Target: a ParB/Sulfiredoxin domain-containing protein from Cyanobacteriota.

Target sequence: MDIETVPVKMSDIRIPKRSELNELKIRALENSPNSLSSLLHDKKEPIVLYRGTRPYEICNGRHRIYLAAQQGIKVIPAGFN

Starting nanobody, numbered sequentially along the chain: QVQLVESGGALVQPGGSLRLSCAASGFTSDAYMMRWYRQAPGKEREWVAYIIPGGDLTSYEDSVKGRFTISRDDARNTVYLQMNSLKPEDTAVYYCAKIELGDGGRVYRSWGQGTQVTVSS

Modelled complex:
């Protein structure tokens, strides 16, 4: 609960290519009983981006962000490190 | 200039329901979060629920989950908080806020004036 999340445009984030990602983690998220929306709002595992200029690099949540982009989600809750 | 006007606060009995509205005007951003907060007498302001555009991304504070529902009417630029099964501990001034991330990572927060909800026998 230490990181306040704010609305960040997906177009402002460097979206990882599938080749940068772990296939087992992608499959685990796809098979999760929790929706992607629920996982994006997970208070225990928030999306975290590195501070800097756009496009922002991802500190935590690379696989969730990749899947969010595939689903056409435009804005997500994220904190900054 | 962003303007937010809350309405719908009232005195209700425990177990009752209310719907709060937050009408927004004066902003053009399409990337924002609308968040409801509440502040009880002598306590710090706490968040209650939020919604991100598209209507699909909502989140709730644990004490209201299952009782409160946040929703949005894009055509009217209005956000609602439906409050069911109200309890005395829900008594507070309820505020809506618009949260935006600007250039350079600056966070902009715009607040309404609040609407009083009182739950009492």
């Amino acid at each position: 609960m230490d990181i306040e999340t704010v609305p960040v445009k997906m177009s402002d984030i460097r979206i990882p290519k599938r080749s940068e990602l772990n296939e087992l983690k992608i499959r685990a998220l796809e098979n999760s009983p929790n929706s992607l929306s629920s996982l994006l709002h997970d208070k225990k595992e928030p999306i975290v981006l590195y501070r800097g200029t756009r496009p922002y690099e991802i500190c935590n949540g690379r696989h969730r962000i990749y899947l969010a982009a595939q689903q056409g989600i435009k804005v997500i809750p994220a904190g900054f490190n | 200039q962003v303007q937010l006007v809350e309405s719908g606060g009232a005195l209700v009995q425990p177990g009752g329901s209310l719907r709060l509205s937050c009408a927004a005007s004066g902003f053009t951003s399409d990337a924002y979060m609308m968040r409801w907060y509440r502040q009880a007498p002598g306590k710090e302001r706490e968040w209650v629920a939020y919604i991100i555009p598209g209507g699909d991304l909502t989140s709730y504070e644990d004490s209201v989950k299952g009782r409160f529902t946040i929703s949005r009417d894009d055509a009217r630029n209005t956000v609602y908080l439906q409050m069911n099964s109200l309890k005395p501990e829900d008594t507070a001034v309820y505020y809506c806020a618009k949260i935006e991330l600007g250039d350079g990572g600056r966070v902009y927060r715009s607040w309404g004036q609040g609407t009083q909800v009182t739950v009492s026998s």

All structures and binding outcomes here are computed predictions, not laboratory measurements.

## Variant 1

Q: What does M33I+T58K, spanning CDR1 and CDR2, do to the starting template?

A: Predicted affinity is far lower, and the template stays. In the template, M33 rests against target V6 and P7, while T58 only grazes target H41. The variant cannot be placed reliably, so its contacts cannot show which swap is responsible.

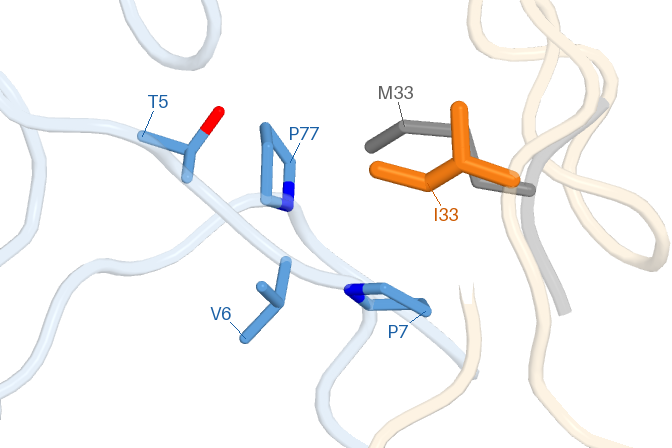
M33I near target T5, V6, P7 and P77, with the old side chain gray, the new one orange and target residues blue. Only one of the repeated predictions is pictured each time, with dashes for its possible hydrogen bonds; some don't hold up in repeat predictions, and the text doesn't count them.

## Variant 2

Q: How does G55S, in CDR2, fare?

A: It outperforms the template in silico and replaces it. G55 has no steady partner, whereas S55 hydrogen-bonds to the backbone of target V75. A small hydroxyl probably suits this spot because it reaches the strand's backbone while adding little bulk.

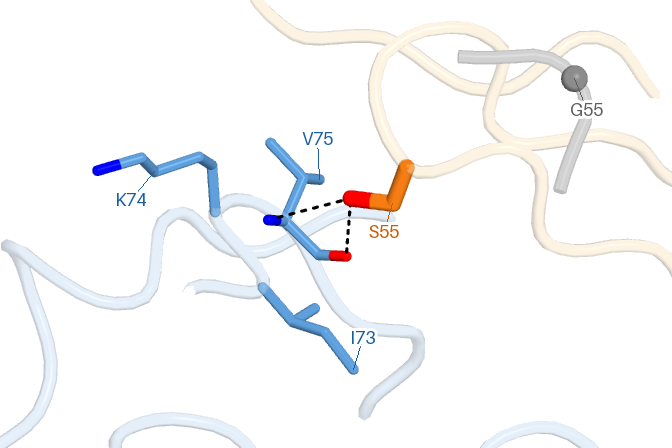
G55S near target I73, K74 and V75, with the old binder laid onto the new pose.

## Variant 3

Q: What follows from I52V+T58S+L101R?

A: The modelled interaction gets much weaker, with no reliable pose, and the swaps are dropped. The template's I52 lies against target V75, I76 and P77, its T58 backbone bonds to target H41, and its L101 meets target V8 and F80. Trimming one hydrophobic contact and putting charge into another could both be costly.

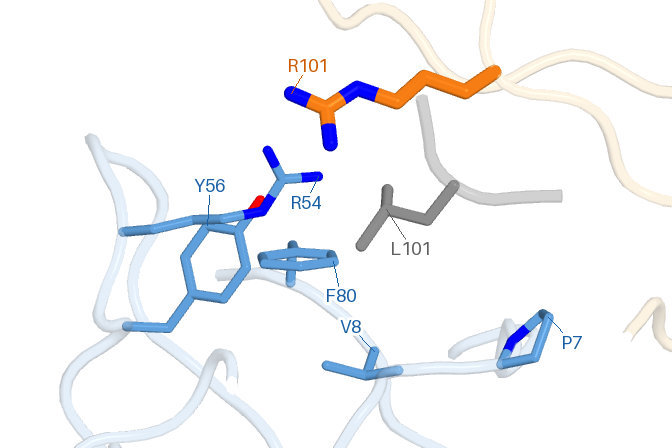
L101R overlaid on the template's pose, near target V8, R54 and F80.

## Variant 4

Q: How does the CDR2 pair G54I+S59G compare?

A: It is predicted to boost binding greatly and becomes the template. I54 packs against target K74 and V75, where glycine had no lasting contact. G59 gives up most of serine's contact with target H41, and binder E61 gains a salt bridge to target K43. The added nonpolar packing is a plausible contributor, though neither swap is tested alone.

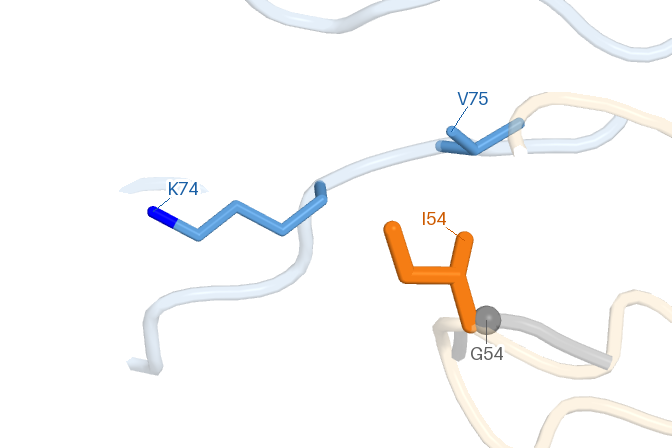
G54I beside target K74 and V75.

## Variant 5

Q: What happens with R35Y+T58L+G105V, one swap in each CDR?

A: Predicted affinity is higher, and all three swaps enter the template. Binder position 35 trades hydrogen bonds with target T5 for packing and a hydrogen bond with target H41. V105 settles against target Y56 and F80, where glycine only brushed Y56, while L58 remains peripheral. Binder Y50 also moves its hydrogen bond from target H41 to the backbone of target S37. Fuller coverage of the target's rings may explain the gain, but the credit cannot be divided.

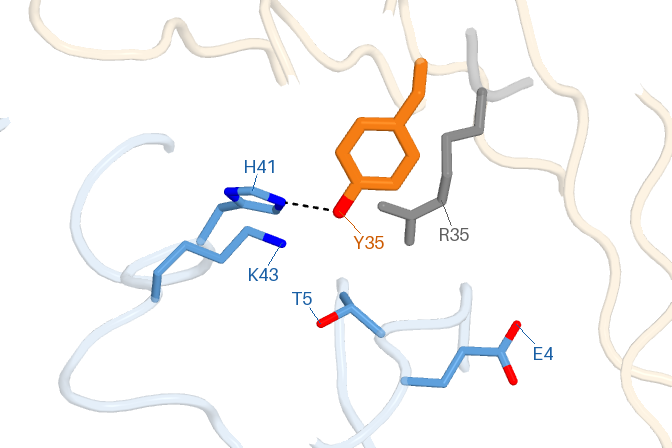
R35Y among target E4, T5, H41 and K43.

## Variant 6

Q: What is the effect of L57G+I99L?

A: The variant is expected to be a much weaker binder and is set aside. G57 loses leucine's packing against target S37, L40 and I73. In CDR3, L99 only skims the surface, whereas I99 sits against target V6 and P7. The pose shifts and binder Y35 leaves target H41, suggesting that one or both original side chains help seat the nanobody.

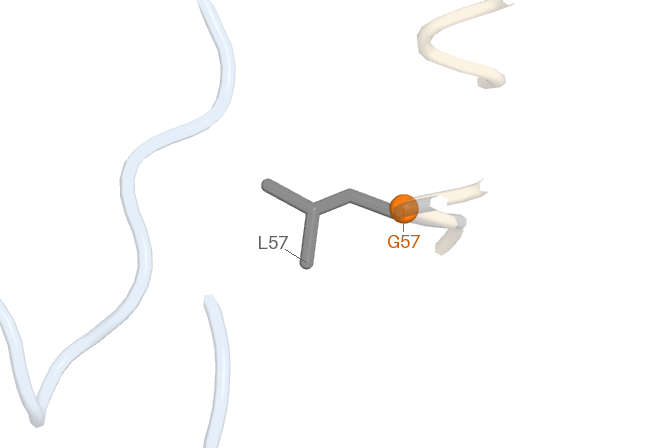
L57G, with the old binder laid onto the new pose.

## Variant 7

Q: Where does Y35V+I52L stand against the template?

A: It underperforms in silico, so the template holds. V35 has neither ring nor hydroxyl and loses the tyrosine's contacts with target H41. L52 keeps the contacts with target V75, I76 and P77 and adds P7. The loss at target H41 seems the likelier cause, and new bonds to the target's N-terminus evidently do not compensate.

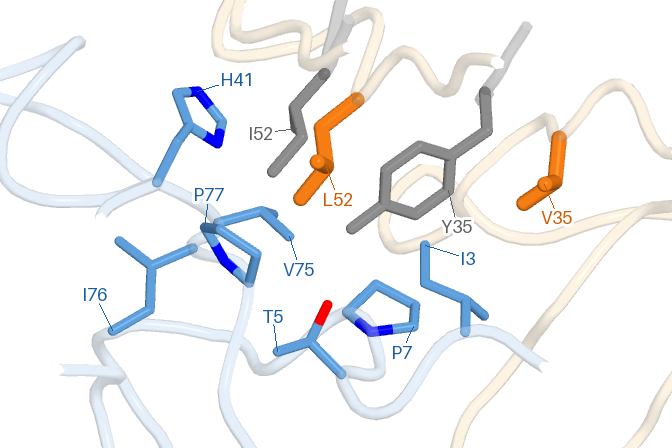
I52L and Y35V with target I3, P7, H41, V75, I76 and P77.

## Variant 8

Q: What does L57W do on its own?

A: It is predicted to diminish binding sharply, and leucine stays. Tryptophan retains the contacts with target S37, L40 and I73 and also reaches I76 and P77. However, binder I52 loses target I76, binder M33 loses target T5, and binder Y50 loses its bond to target S37. The large ring appears to gain its contacts at its neighbours' expense.

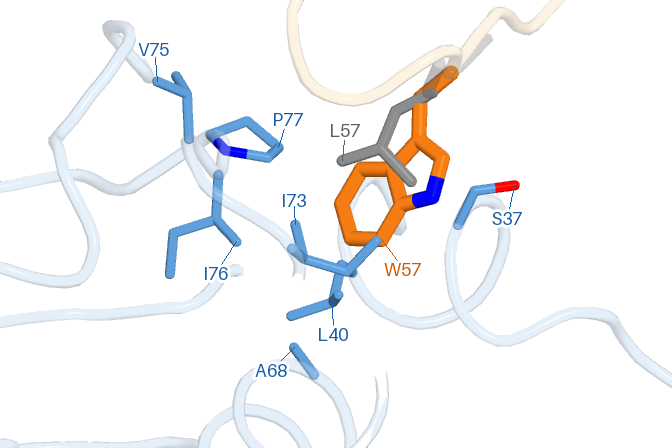
L57W among target S37, L40, I73, I76 and P77.

## Variant 9

Q: How does A31V+S55I+E100K turn out?

A: Predicted affinity is much lower, and nothing carries forward. In the template, A31 meets target K9, S55 bonds to target V75, and E100 lightly touches target P7. Isoleucine cannot supply serine's side-chain hydrogen bond, but without a dependable pose, the added bulk at 31 and the charge reversal at 100 remain suspects too.

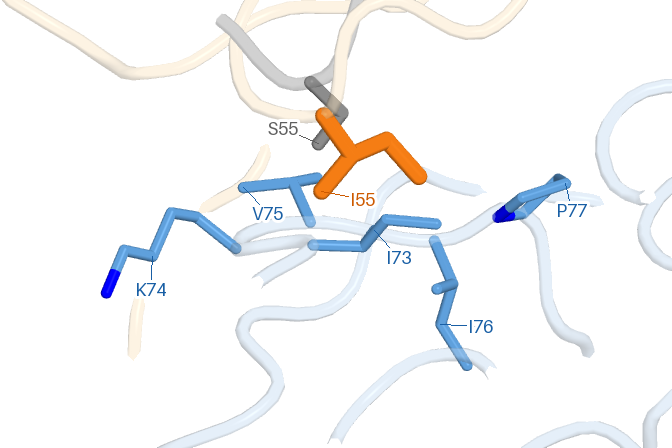
S55I overlaid on the template's pose, near target I73, K74 and V75.

## Variant 10

Q: What comes of Y35R+I52V+S55N?

A: The modelled interaction gets far weaker, leaving the template unchanged. R35 bonds to target T5 in place of H41, and the shorter V52 keeps target V75 but loses I76 and P77. N55 bonds to the backbone of target K74 as well as V75, so the losses at 35 and 52 offer the readier explanation.

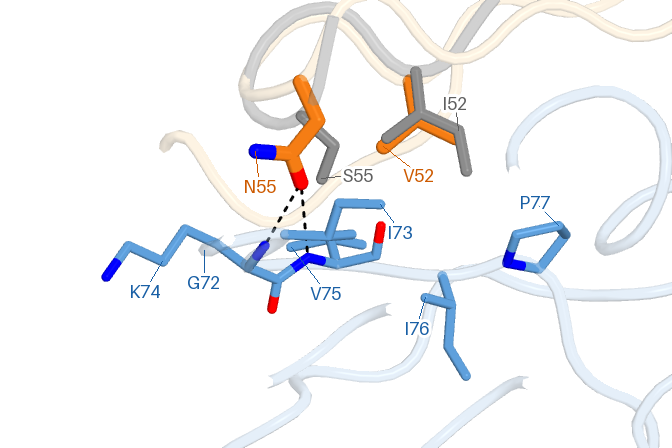
S55N and I52V beside target I73, K74, V75, I76 and P77.

## Variant 11

Q: How does S55D+D103R+V105G perform?

A: It underperforms heavily in silico and is discarded. D55 adds a bond to the backbone of target K74, and the backbone of R103 bonds to target R54, which D103 hardly reached. G105, though, abandons the packing against target Y56 and F80. That loss may matter, as may placing a positive charge near the target's arginine.

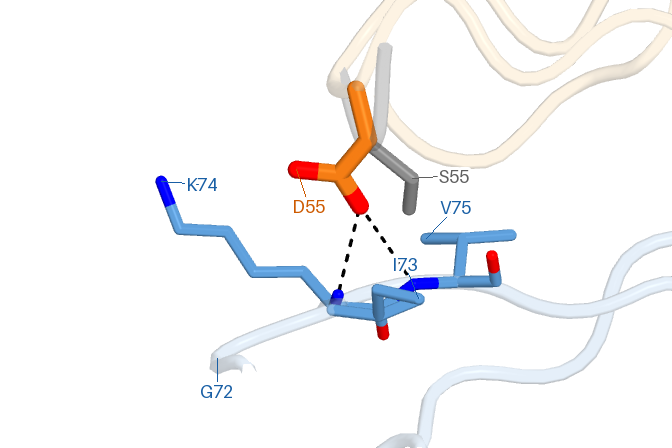
S55D beside target G72, I73, K74 and V75.

## Variant 12

Q: What does Y50R+S55G change?

A: This pair is predicted to diminish binding greatly and is not kept. R50 still lies against target H41, but bonds to target T5 and H41 in place of S37. G55 loses the bond to target V75, the pose moves, and binder Y35 parts from target H41. Variant 2 suggests that removing the serine accounts for some of the decline.

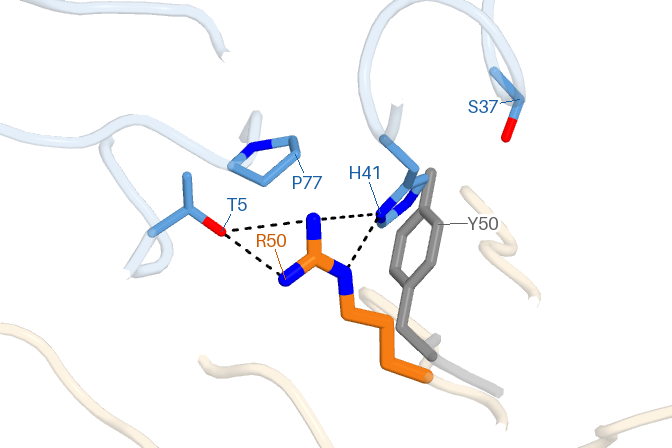
Y50R among target T5, S37, H41 and P77.

## Variant 13

Q: What is the result of Y50T+I52L?

A: A much weaker binder is expected, so the template stands. T50 touches target H41 but lacks tyrosine's bond to target S37, and L52 here misses target P77. Binder Y35 and framework W47 both lose target H41, which suggests that Y50 helps organize the aromatic group around that histidine.

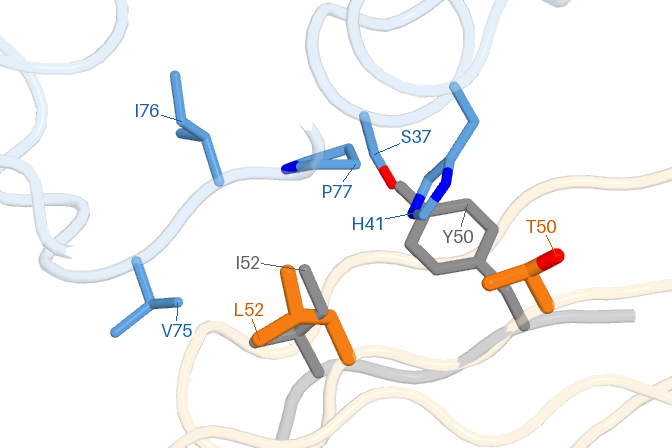
I52L and Y50T with target S37, H41, V75, I76 and P77.

## Variant 14

Q: How does Y50N+S55L+L101T compare?

A: Predicted affinity is far lower, and the swaps are dropped. They remove the side chains that bond to the backbone of target S37 and V75, along with the leucine lying against target V6 and F80. Any of these losses could matter, and no trustworthy pose emerges to separate them.

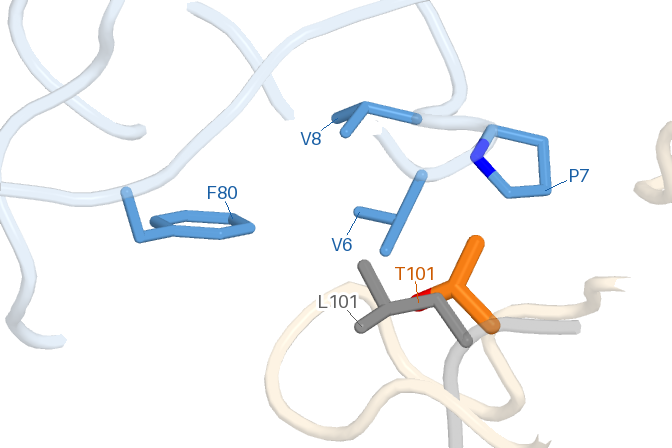
L101T overlaid on the template's pose, near target V6, P7, V8 and F80.

## Variant 15

Q: What happens with I52S+V105M?

A: The modelled interaction becomes much weaker, and the template remains. Small, polar S52 just grazes target V75, where isoleucine covered V75, I76 and P77. M105 keeps target F80 but loses Y56. Both hydrophobic patches seem better served by the original branched side chains.

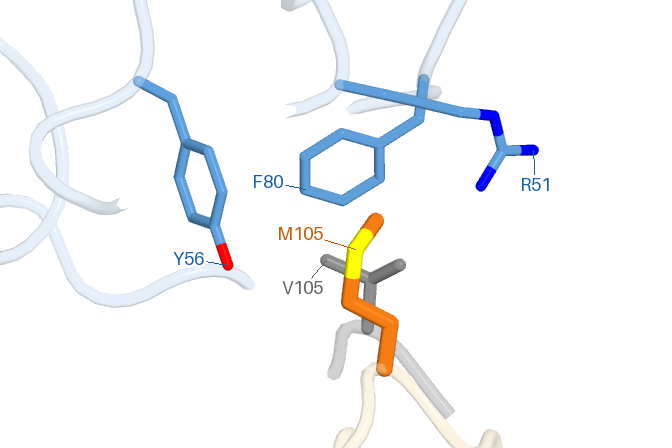
V105M near target R51, Y56 and F80.

## Variant 16

Q: How does Y35R+S55D fare?

A: It underperforms the template in silico and is not adopted. R35 leaves target H41 for a salt bridge with target E4 and hydrogen bonds with T5, while D55 bonds to target K74 as well as V75. Meanwhile, binder M33, Y50 and L57 lose contacts with target T5, S37 and L40, respectively. Charged groups must shed water to pair up, so the new bonds may not repay those losses.

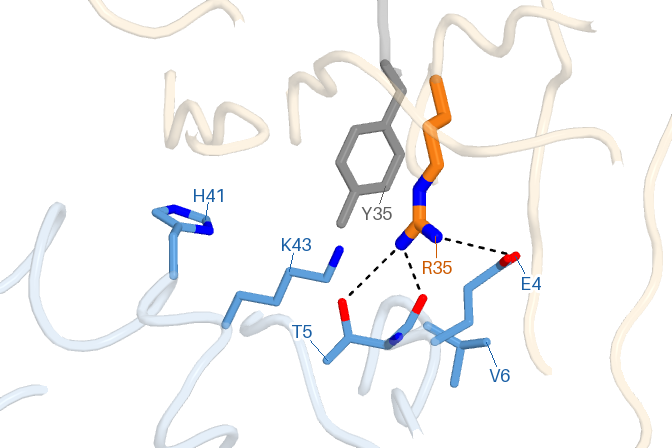
Y35R among target E4, T5, V6, H41 and K43.

## Variant 17

Q: What is the effect of Y32V+S55F?

A: The pair is predicted to diminish binding severely, and neither swap is kept. Binder Y32 has only marginal contact with target P7, though it might support CDR1's shape. Phenylalanine at 55 replaces the serine that bonds to target V75 with a bulky ring. With no reliable pose, the cause stays uncertain.

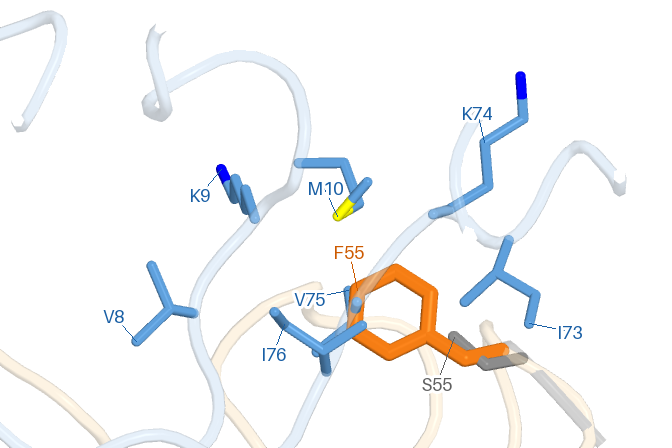
S55F overlaid on the template's pose, near target K9, I73, K74 and V75.

## Variant 18

Q: What follows from Y32R+Y50W+L58V?

A: Predicted affinity is much lower, so the template is retained. Its Y32 and L58 scarcely meet the target, whereas its Y50 bonds to target S37 and leans on H41. Tryptophan lacks that hydroxyl and may crowd the site, but the variant's placement is too uncertain to confirm this.

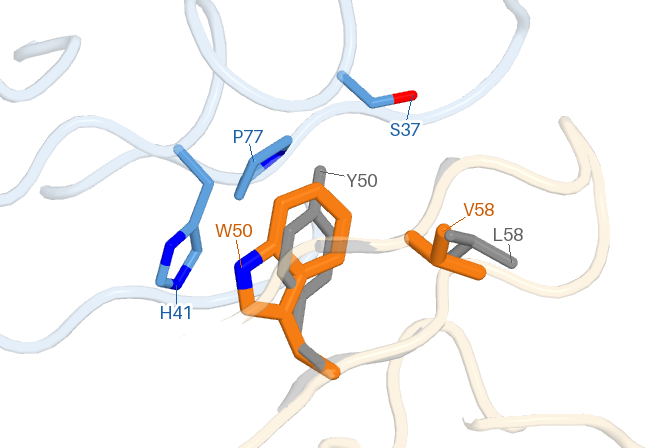
Y50W and L58V overlaid on the template's pose, near target S37, H41 and P77.

## Variant 19

Q: Where does Y32L+E100S+V105W stand?

A: It is expected to be a far weaker binder and is set aside. The template's Y32 and E100 only brush target P7, while its V105 fits against target Y56 and F80. Tryptophan may be too large there, or the other swaps may unsettle the loops; there is no dependable pose to decide.

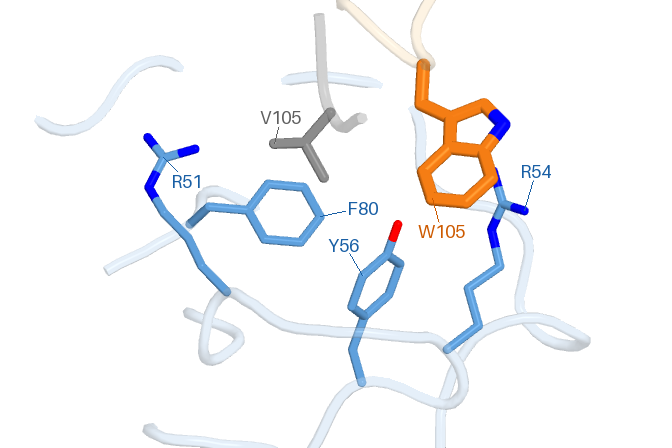
V105W overlaid on the template's pose, near target R51, R54, Y56 and F80.

## What the predictions favor

The best design is variant 5, which carries G55S, G54I+S59G and R35Y+T58L+G105V. It far outperforms the start in silico, and its interface is predicted with confidence.

Final sequence: QVQLVESGGALVQPGGSLRLSCAASGFTSDAYMMYWYRQAPGKEREWVAYIIPISDLLGYEDSVKGRFTISRDDARNTVYLQMNSLKPEDTAVYYCAKIELGDGVRVYRSWGQGTQVTVSS

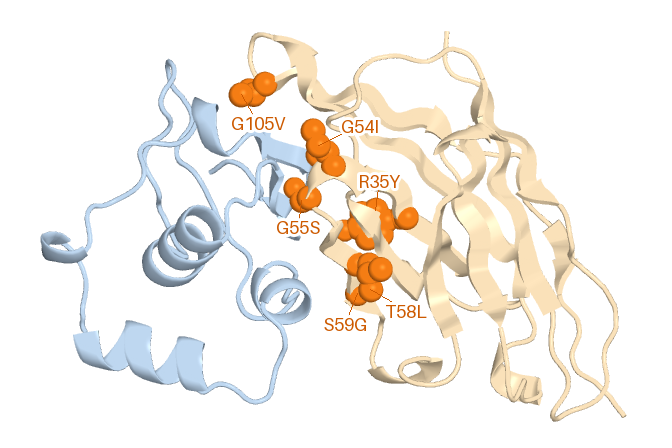
The whole final complex, with the target pale blue, the binder pale orange and side chains that differ from the start as orange spheres.

Along target I73 to P77, the predictions favor medium-sized aliphatic side chains, as in binder I52, I54 and L57, with a small serine at 55 bonding to the target backbone. Around target H41 they favor an aromatic group of binder Y35, W47 and Y50, with the two tyrosines hydrogen-bonding to target H41 and S37.

The target's T5 to P7 stretch, Y56 and F80 are matched by nonpolar side chains at binder M33, I99, L101, V105 and V107. Binder A31 rests against target K9, and binder R109 supplies a positive partner for target E4.

The predictions argue against tryptophan at binder position 57, against shrinking the hydrophobic anchors or making them polar, and against trading the contacts at target H41 for extra polar bonds elsewhere. Only serine over glycine at 55 and leucine over tryptophan at 57 rest on single swaps; the other preferences are inferred from combined swaps and modelled contacts.